The target is a lipocalin-like domain-containing protein from Flavobacteriaceae.

Target sequence: MKIKKLLPFIFGLIFTTISCSSDDVDLNPNYPSEFINTWLESYEESYGIYRPSDYKIFPESIYRQSYTFMINNECEYLVLSPVDAHYIEKGYWEYIEKDNVINIYNPDKELFKKLKVTSIAAELLQIE

Starting antibody Fv, numbered sequentially along each chain: VH: EVQLQQSGTVLARPGASVKMSCEASGYTFAYPFFHWVKQRPGQGLEWIGAILLKNGETSYIQKFKGKAKLTAVTSTTSVYMELSSLTNEDSAVYYCTLTDNDLMLEYWGQGTLVTVSA VL: EIVLTQSPVTLSVTPGDSVSLSCRASRDIIIMLHWFQQTSHESPRLLIKYASVRESGIPSRFSGSGSGTDFTLSINSVETEDFGMYFCQQGFSTPITFGGGTKLEIK

In silico complex, binder last:
Amino acid sequence: MKIKKLLPFIFGLIFTTISCSSDDVDLNPNYPSEFINTWLESYEESYGIYRPSDYKIFPESIYRQSYTFMINNECEYLVLSPVDAHYIEKGYWEYIEKDNVINIYNPDKELFKKLKVTSIAAELLQIE
Amino acid sequence: EVQLQQSGTVLARPGASVKMSCEASGYTFAYPFFHWVKQRPGQGLEWIGAILLKNGETSYIQKFKGKAKLTAVTSTTSVYMELSSLTNEDSAVYYCTLTDNDLMLEYWGQGTLVTVSA
Amino acid sequence: EIVLTQSPVTLSVTPGDSVSLSCRASRDIIIMLHWFQQTSHESPRLLIKYASVRESGIPSRFSGSGSGTDFTLSINSVETEDFGMYFCQQGFSTPITFGGGTKLEIK
């Protein structure tokens, strides 16, 4: 039981290998770089259209969604509450290329939102 | 598929209280907001209020403050509405609905009929 | 509170007719307007979300248009299963409010 950790020196890589297996199961680390941005819902254009936050001056709105996708599968999003003030929450995201889907998870790794992506470009994120 | 199962028909006398339930299944979103909507026979739809399952926070339209009380039980994914000091005006179908991070009442239970009579 | 005014109150039509139902908001709600159908003694069913987007499984004869304060639900060639009540709902802010409804009935 004393295993303690002498192992870090010599076979810490072995533990790392096992940990890498676990990490592989958690979140897909691969995504197009175009997703890395802060996207505001531009429903004045049309439903499902998102634009970079500096694309235009967005009209004031109580219920405008915001998604910030960052490196290392980190993200921020707006929780739109009918019972309390809206607030920004930090969570995780992944892109599933096979299905063209972004999965967004809260800090407890519960699914917050699944976004079906129909278009991605420098100034356009379109969701179905 | 998201399903909302509500408790059965209630017959009550004026002045009594009733408590009805709504149990959700099949949803996959982290922040389900439950809403309650009243519909009197032959009339339109009236929003009562909302509750967040996770922490029990509530909001009510002013008309129903003190009349309706919403509570939540996370272990069974259930919410409850209690109506107090019943009158004939409370006779209605009460719908439970569920939203996913917006104010679009997308998912509806089958309704609970409350009949208040002497 | 945002008031939604639906018109007409009642439409009497024959199957095959095309109709338009109006919903007007007391303030600009952009596209945060949703349409529901309620037939018989059933729960409301979402037809159109965000003014113009048809919900999955809704027949293409249903369509929605409008933004701001004026919204329209159109039904091309009414079928017998379409008769019932139609409600608009604003999702712009709490308290959530509904229009008074339009009854679509057979002539």
């Amino acid at each position: 039981m004393k295993i303690k950790k002498l192992l870090p020196f010599i076979f810490g890589l072995i533990f790392t290998t096992i940990s890498c297996s676990s990490d592989d199961v958690d979140l897909n680390p691969n995504y197009p770089s175009e997703f890395i941005n802060t996207w505001l819902e531009s429903y004045e254009e049309s439903y499902g259209i998102y634009r970079p936050s500096d694309y235009k001056i967005f009209p004031e709105s109580i219920y405008r969604q915001s998604y910030t996708f960052m490196i290392n599968n980190e993200c921020e999003y707006l929780v739109l509450s009918p019972v309390d003030a809206h607030y920004i929450e930090k969570g995780y995201w992944e892109y599933i290329e096979k299905d063209n889907v972004i999965n967004i998870y809260n800090p407890d790794k519960e699914l917050f939102k699944k976004l079906k992506v129909t278009s991605i470009a420098a100034e356009l994120l379109q969701i179905e | 598929e998201v399903q909302l199962q509500q408790s059965g028909t209630v017959l009550a006398r004026p002045g009594a209280s009733v408590k009805m339930s709504c149990e959700a299944s099949g949803y996959t979103f982290a922040y389900p907001f439950f809403h309650w909507v009243k519909q009197r026979p032959g009339q339109g739809l009236e929003w009562i209020g909302a509750i967040l399952l996770k922490n029990g926070e509530t909001s009510y339209i002013q008309k129903f403050k003190g009349k309706a009380k919403l509570t939540a039980v996370t272990s069974t994914t259930s919410v409850y509405m209690e109506l107090s000091s019943l009158t004939n005006e409370d006779s209605a179908v009460y719908y439970c609905t569920l939203t996913d991070n917006d104010l679009m009442l997308e998912y509806w239970g089958q309704g609970t009929l409350v009949t208040v009579s002497a | 509170e945002i008031v939604l005014t639906q018109s007409p109150v009642t439409l009497s039509v024959t199957p095959g007719d095309s109709v338009s139902l109006s919903c007007r908001a007391s303030r600009d709600i952009i596209i945060m307007l949703h349409w529901f159908q309620q037939t018989s003694h059933e729960s409301p069913r979402l037809l159109i979300k965000y003014a113009s987007v048809r919900e999955s499984g809704i027949p293409s004869r249903f369509s929605g248009s409008g933004s701001g304060t004026d919204f329209t639900l159109s039904i091309n060639s009414v079928e017998t299963e379409d008769f019932g009540m139609y409600f608009c709902q604003q999702g712009f802010s709490t308290p959530i409010t509904f229009g008074g409804g339009t009854k679509l009935e057979i002539k």

Every structure and binding outcome described here is computed rather than measured.

## Step 1: heavy S59W

With heavy S59W in place, the antibody is predicted to bind the target less well. Heavy S59, in CDR-H2, rests against target V83. Tryptophan meets the same valine and finds no additional partner, which suggests that its large ring adds bulk the site cannot use. The starting design remains the parent sequence.

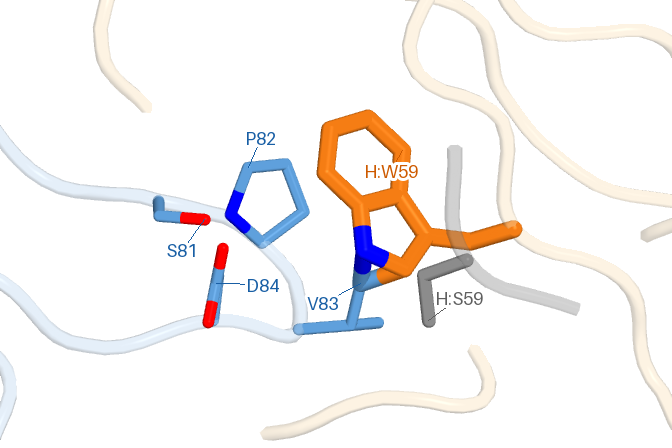
Heavy S59W beside target S81, P82, V83 and D84, with the old side chain gray, the new one orange and the target residues blue. These views use one predicted model apiece and draw its polar contacts as dashes; the text goes by what most predictions agree on, which may be fewer bonds.

## Step 2: heavy N101W + L103Y

Relative to the parent sequence, heavy N101W + L103Y makes the modelled interaction far weaker. In CDR-H3, heavy N101 hydrogen-bonds to the backbone of target L78 and L80 and lies against target L80 and F112, while heavy L103 contacts target Y63 and P82. Neither new ring can be placed reliably. Tryptophan lacks the compact amide that makes those hydrogen bonds, a plausible cause of the loss, although either change could be responsible. Both are discarded.

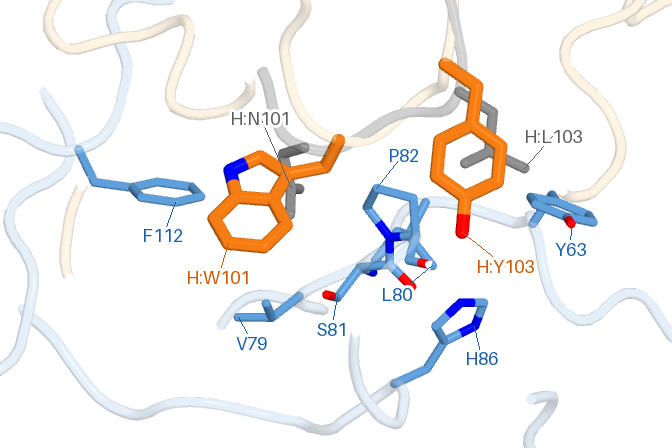
Heavy N101W + L103Y among target Y63, V79, L80, S81, P82, H86 and F112.

## Step 3: light Y50D + F92N

Carrying light Y50D + F92N, the antibody is expected to bind much less readily. Light Y50, in CDR-L2, lies against target Y47. Aspartate still touches that ring but offers a small charged group in place of a broad aromatic face, and light I31 loses its own contact with target Y47.

In CDR-L3, light F92 grazes target I62 and Y63, whereas asparagine grazes only the latter. Heavy E57 now reaches target V83 and light M32 reaches target Y63, but these gains apparently cannot offset the removal of two aromatic side chains. The parent sequence stands.

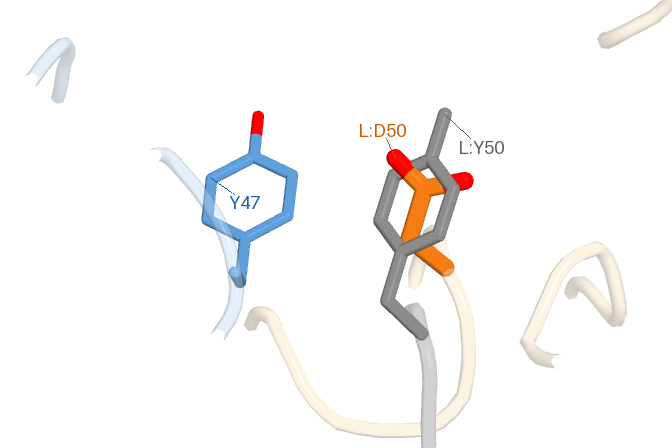
Light Y50D next to target Y47.

## Step 4: heavy D102G + light V53D

The pair heavy D102G + light V53D is classed as affinity-reducing in the prediction. Heavy D102, in CDR-H3, only brushes target L80, and glycine brushes target Y63 and L80. Light position 53, in CDR-L2, contacts target Y47 as either valine or aspartate. As in step 3, a carboxylate may be a poor partner for this ring, but glycine could also loosen CDR-H3. Neither change is kept.

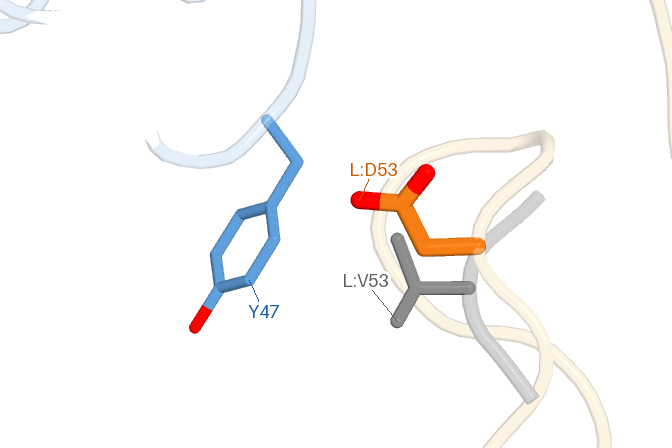
Light V53D next to target Y47.

## Step 5: light M32F

Light M32F is a probable impairment to modelled binding. Both methionine and phenylalanine at this CDR-L1 position sit against target Y43, and heavy E57 gains a contact with target V83. The contacts do not explain the decline, though a rigid benzene ring may fit less comfortably than a flexible chain. The parent sequence retains methionine.

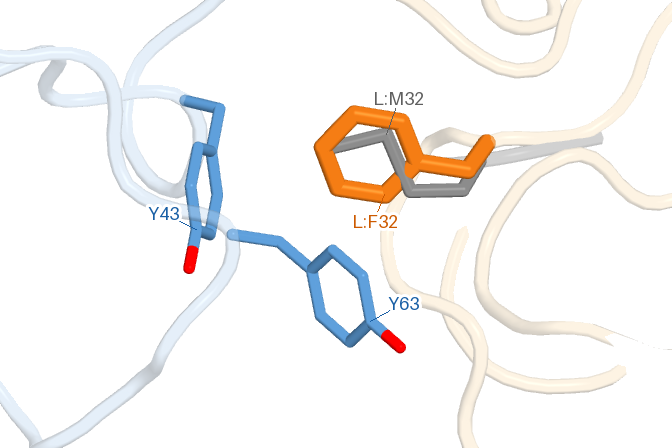
Light M32F with target Y43 and Y63.

## Step 6: heavy E57K

With heavy E57K in place, the antibody is predicted to bind better. Heavy E57, in CDR-H2, holds a negative charge close to target D84, which is also negative. Lysine reverses that charge and settles against target V83 and D84, so relief of repulsion is the likely source of the gain.

CDR-H1 also adjusts: heavy A30 meets target F112, and heavy Y31 trades its packing against target E89 and its hydrogen bond to target N106 for both kinds of contact with target Y77. Heavy E57K joins the parent sequence.

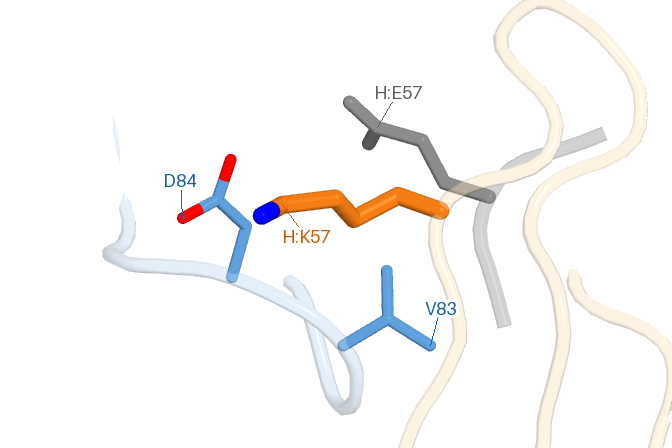
Heavy E57K beside target V83 and D84.

## Step 7: light T94Y

Relative to the parent sequence, light T94Y leaves the computed interaction about as strong as before. Light T94, in CDR-L3, touches target P82. Tyrosine keeps that contact and adds packing and a backbone hydrogen bond with target Y63, which light S93 now also touches. Heavy A30 reaches target E110, and heavy K54 forms a salt bridge with target D108.

However, heavy N101 and L103 lose their packing against target L80 and P82, respectively. Gains and losses appear to cancel, and the parent sequence is unchanged.

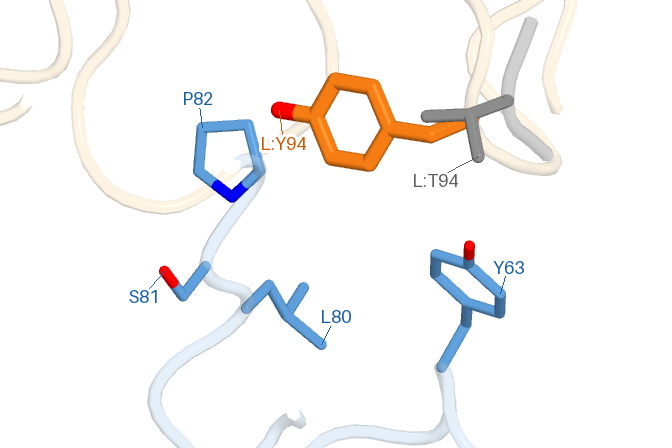
Light T94Y among target Y63, L80, S81 and P82.

## Step 8: heavy A50Y + I51V + L103V

Carrying heavy A50Y + I51V + L103V, the antibody is expected to bind far less readily. In CDR-H2, the small heavy A50 fits against target P82, whereas tyrosine lies against target V83 and hydrogen-bonds to its backbone. Heavy I51V gives up a faint contact with target V83. In CDR-H3, heavy L103V keeps target P82 but exchanges target Y63 for V83.

The antibody shifts on the target, forming some new contacts while CDR-H1 loses those it gained in step 6. Crowding by the tyrosine could cause the shift, but the three changes are not tested separately. All are dropped.

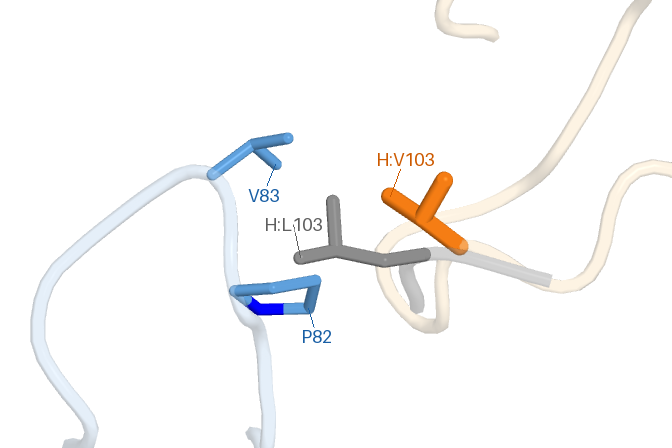
Heavy L103V near target P82 and V83, with the old binder laid onto the new pose.

## Step 9: light I30V + T94Y

The pair light I30V + T94Y is predicted to be affinity-enhancing. In CDR-L1, valine preserves the contacts of light I30 with target Y43 and E44 using one carbon fewer. Light Y94 keeps the contact with target P82 and adds a backbone hydrogen bond to target Y63. Heavy Y31 returns from target Y77 to E89 and N106, and heavy A30 moves from target F112 to E110.

Since light T94Y alone makes little difference in step 7, the valine appears to matter, although its contacts do not show why. Both changes enter the parent sequence.

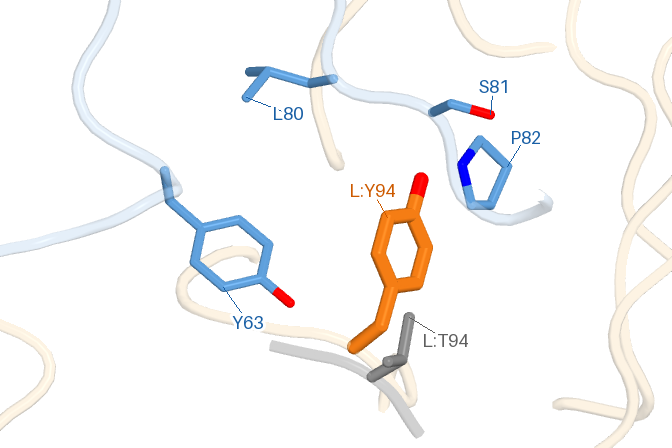
Light T94Y with target Y63, L80, S81 and P82.

## Step 10: light Y94T

The reversion light Y94T is a probable setback for predicted binding. Threonine still touches target P82, but the backbone hydrogen bond to target Y63 disappears, as does the contact between light S93 and that residue. Renewed packing by heavy F33, N101 and L103 does not seem to compensate. Read with steps 7 and 9, this suggests that the value of light Y94 depends on its background: it helps when light V30 is present. Tyrosine stays.

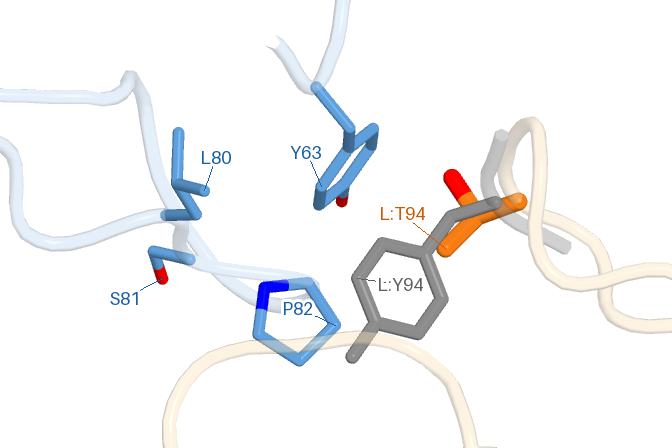
Light Y94T beside target Y63, L80, S81 and P82.

## Step 11: heavy F33Y

With heavy F33Y in place, the antibody is modelled as a poorer binder. Either ring at this CDR-H1 position lies against target S81 and P82. Elsewhere, heavy N101 gains packing against target L80, but heavy D100 loses its backbone hydrogen bond to target K113. The added hydroxyl may be awkward to accommodate against this target loop. The parent sequence keeps phenylalanine.

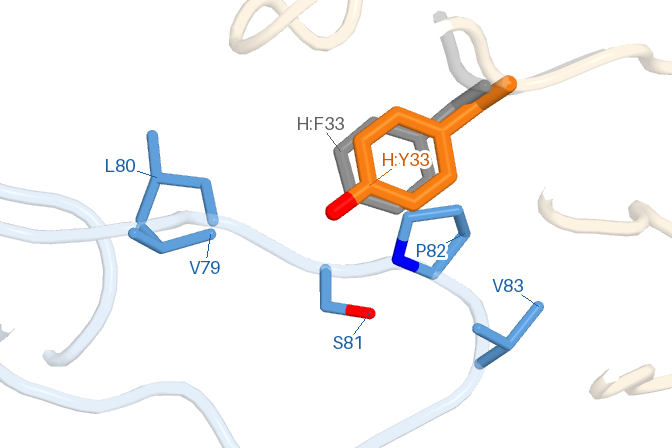
Heavy F33Y against target residues V79 through V83.

## Step 12: heavy F33Y + light V30I

Relative to the parent sequence, heavy F33Y + light V30I makes the predicted interaction far weaker. This time heavy Y33 hydrogen-bonds to target S81 and extends its packing to target V83, while heavy N101 loses contact with target V79. A new hydrogen bond is therefore no guarantee of a gain.

Light I30 touches target Y43 and E44 just as valine does. Even so, the decline is larger than with heavy F33Y alone, which again points to valine as the better fit. Neither change is carried forward.

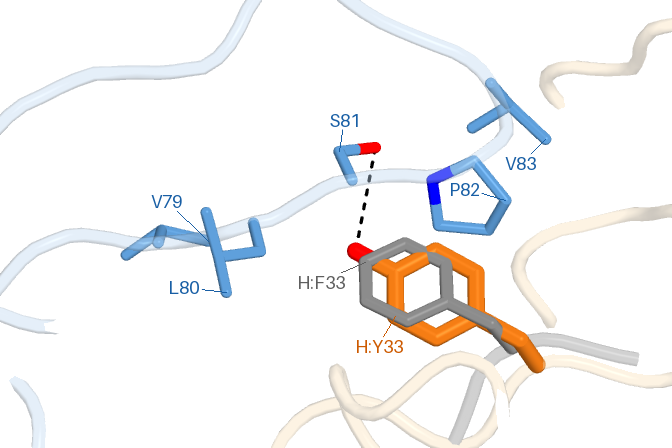
Heavy F33Y with target V79, L80, S81, P82 and V83.

## Step 13: heavy F29L + light M32W + light S93D

Carrying heavy F29L + light M32W + light S93D, the antibody is expected to bind much less readily. Heavy F29, in CDR-H1, skims target L111 and F112, and leucine skims only the former. Light W32 retains target Y43 and also reaches target E41. In CDR-L3, light S93D reduces packing against target Y63 to glancing contacts with target I62 and Y63. Heavy A30 and Y31 change partners again.

A bulky ring at light 32 recalls step 5, and an aspartate beside a target tyrosine recalls steps 3 and 4. Either may contribute, and all three changes are set aside.

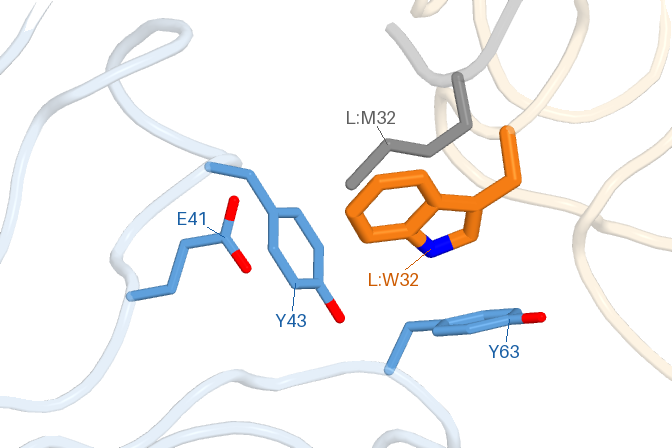
Light M32W among target E41, Y43 and Y63.

## Step 14: heavy T58L

Heavy T58L is computed to be affinity-reducing. This CDR-H2 residue makes only marginal contact with target V83 before and after, so the contacts offer no explanation. Threonine may help maintain the local shape that positions heavy K57 and S59. It remains in the parent sequence.

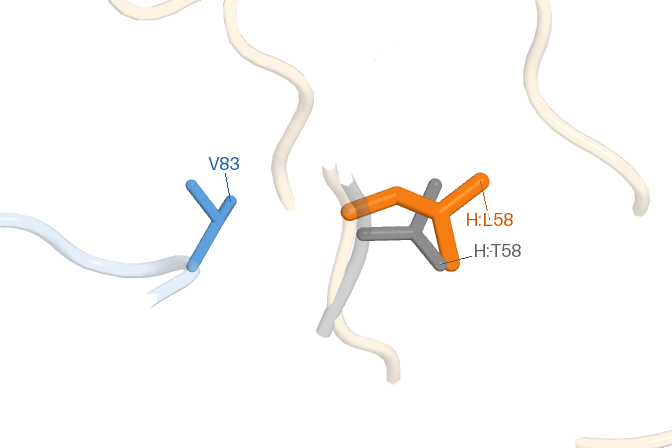
Heavy T58L near target V83.

## Step 15: heavy T99D + heavy E106D + light M32H

Heavy T99D + heavy E106D + light M32H is a probable improvement in predicted binding. Neither CDR-H3 position has a lasting target contact before or after, so any effect there is presumably through loop shape or charge. Light H32 sits against target Y43 as methionine does, and its ring, smaller and more polar than those of phenylalanine and tryptophan, may suit the site.

Heavy A30 moves from target E110 to F112, heavy Y31 loses its hydrogen bond to target N106, and heavy N101 leaves target V79. These contacts do not account for the gain, and no single change can take the credit. All three are kept.

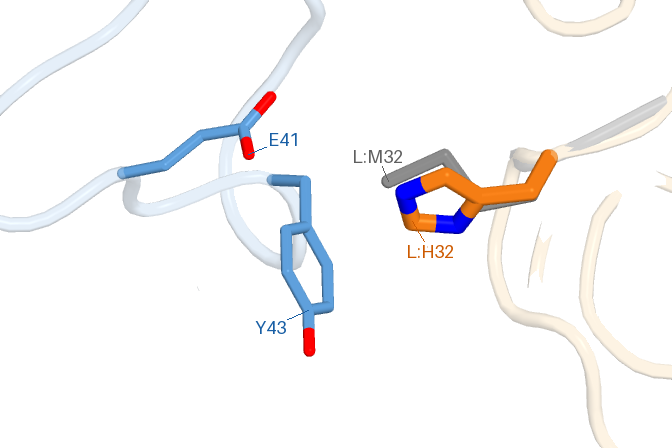
Light M32H beside target E41 and Y43.

## The resulting design

The best design carries heavy E57K + T99D + E106D and light I30V + M32H + T94Y. It is predicted to bind far better than the starting antibody, and its interface is modelled with confidence.

Final sequence: VH: EVQLQQSGTVLARPGASVKMSCEASGYTFAYPFFHWVKQRPGQGLEWIGAILLKNGKTSYIQKFKGKAKLTAVTSTTSVYMELSSLTNEDSAVYYCTLDDNDLMLDYWGQGTLVTVSA VL: EIVLTQSPVTLSVTPGDSVSLSCRASRDIVIHLHWFQQTSHESPRLLIKYASVRESGIPSRFSGSGSGTDFTLSINSVETEDFGMYFCQQGFSYPITFGGGTKLEIK

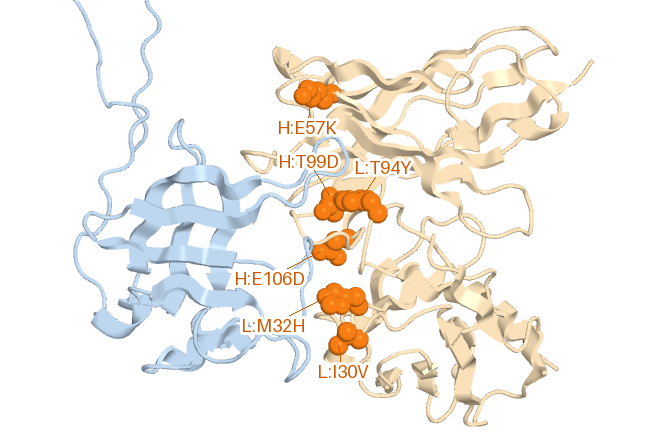
The whole final complex, with the target pale blue, the binder pale orange and the side chains that differ from the start as orange spheres.

The predictions favor a close fit around the target loop from L80 to D84. Heavy F33, H35 and the small A50 surround target P82, heavy S59 hydrogen-bonds to its backbone, and the amide-bearing heavy N101 bonds to the backbone of target L78 and L80. Heavy F29, A30 and Y31 cover target L111 and F112. Complementary charge is also favored: heavy K57 pairs with target D84, heavy K54 with target D108 and E110, and heavy D100 with target K113.

On the light chain, the predictions favor uncharged packing partners for the target's tyrosines. Light I31, Y50 and V53 meet target Y47, the modestly sized light V30 and H32 meet target Y43, and light S93 and Y94 engage target Y63, with light Y94 helping in the company of light V30.

They disfavor an acid facing target D84, tyrosine at heavy 33, leucine at heavy 58, and large hydrophobic rings at heavy 59 or light 32. Aspartates beside target Y47 or Y63 and bulky residues at heavy 50 or 101 also look best avoided, although that evidence comes only from combined changes.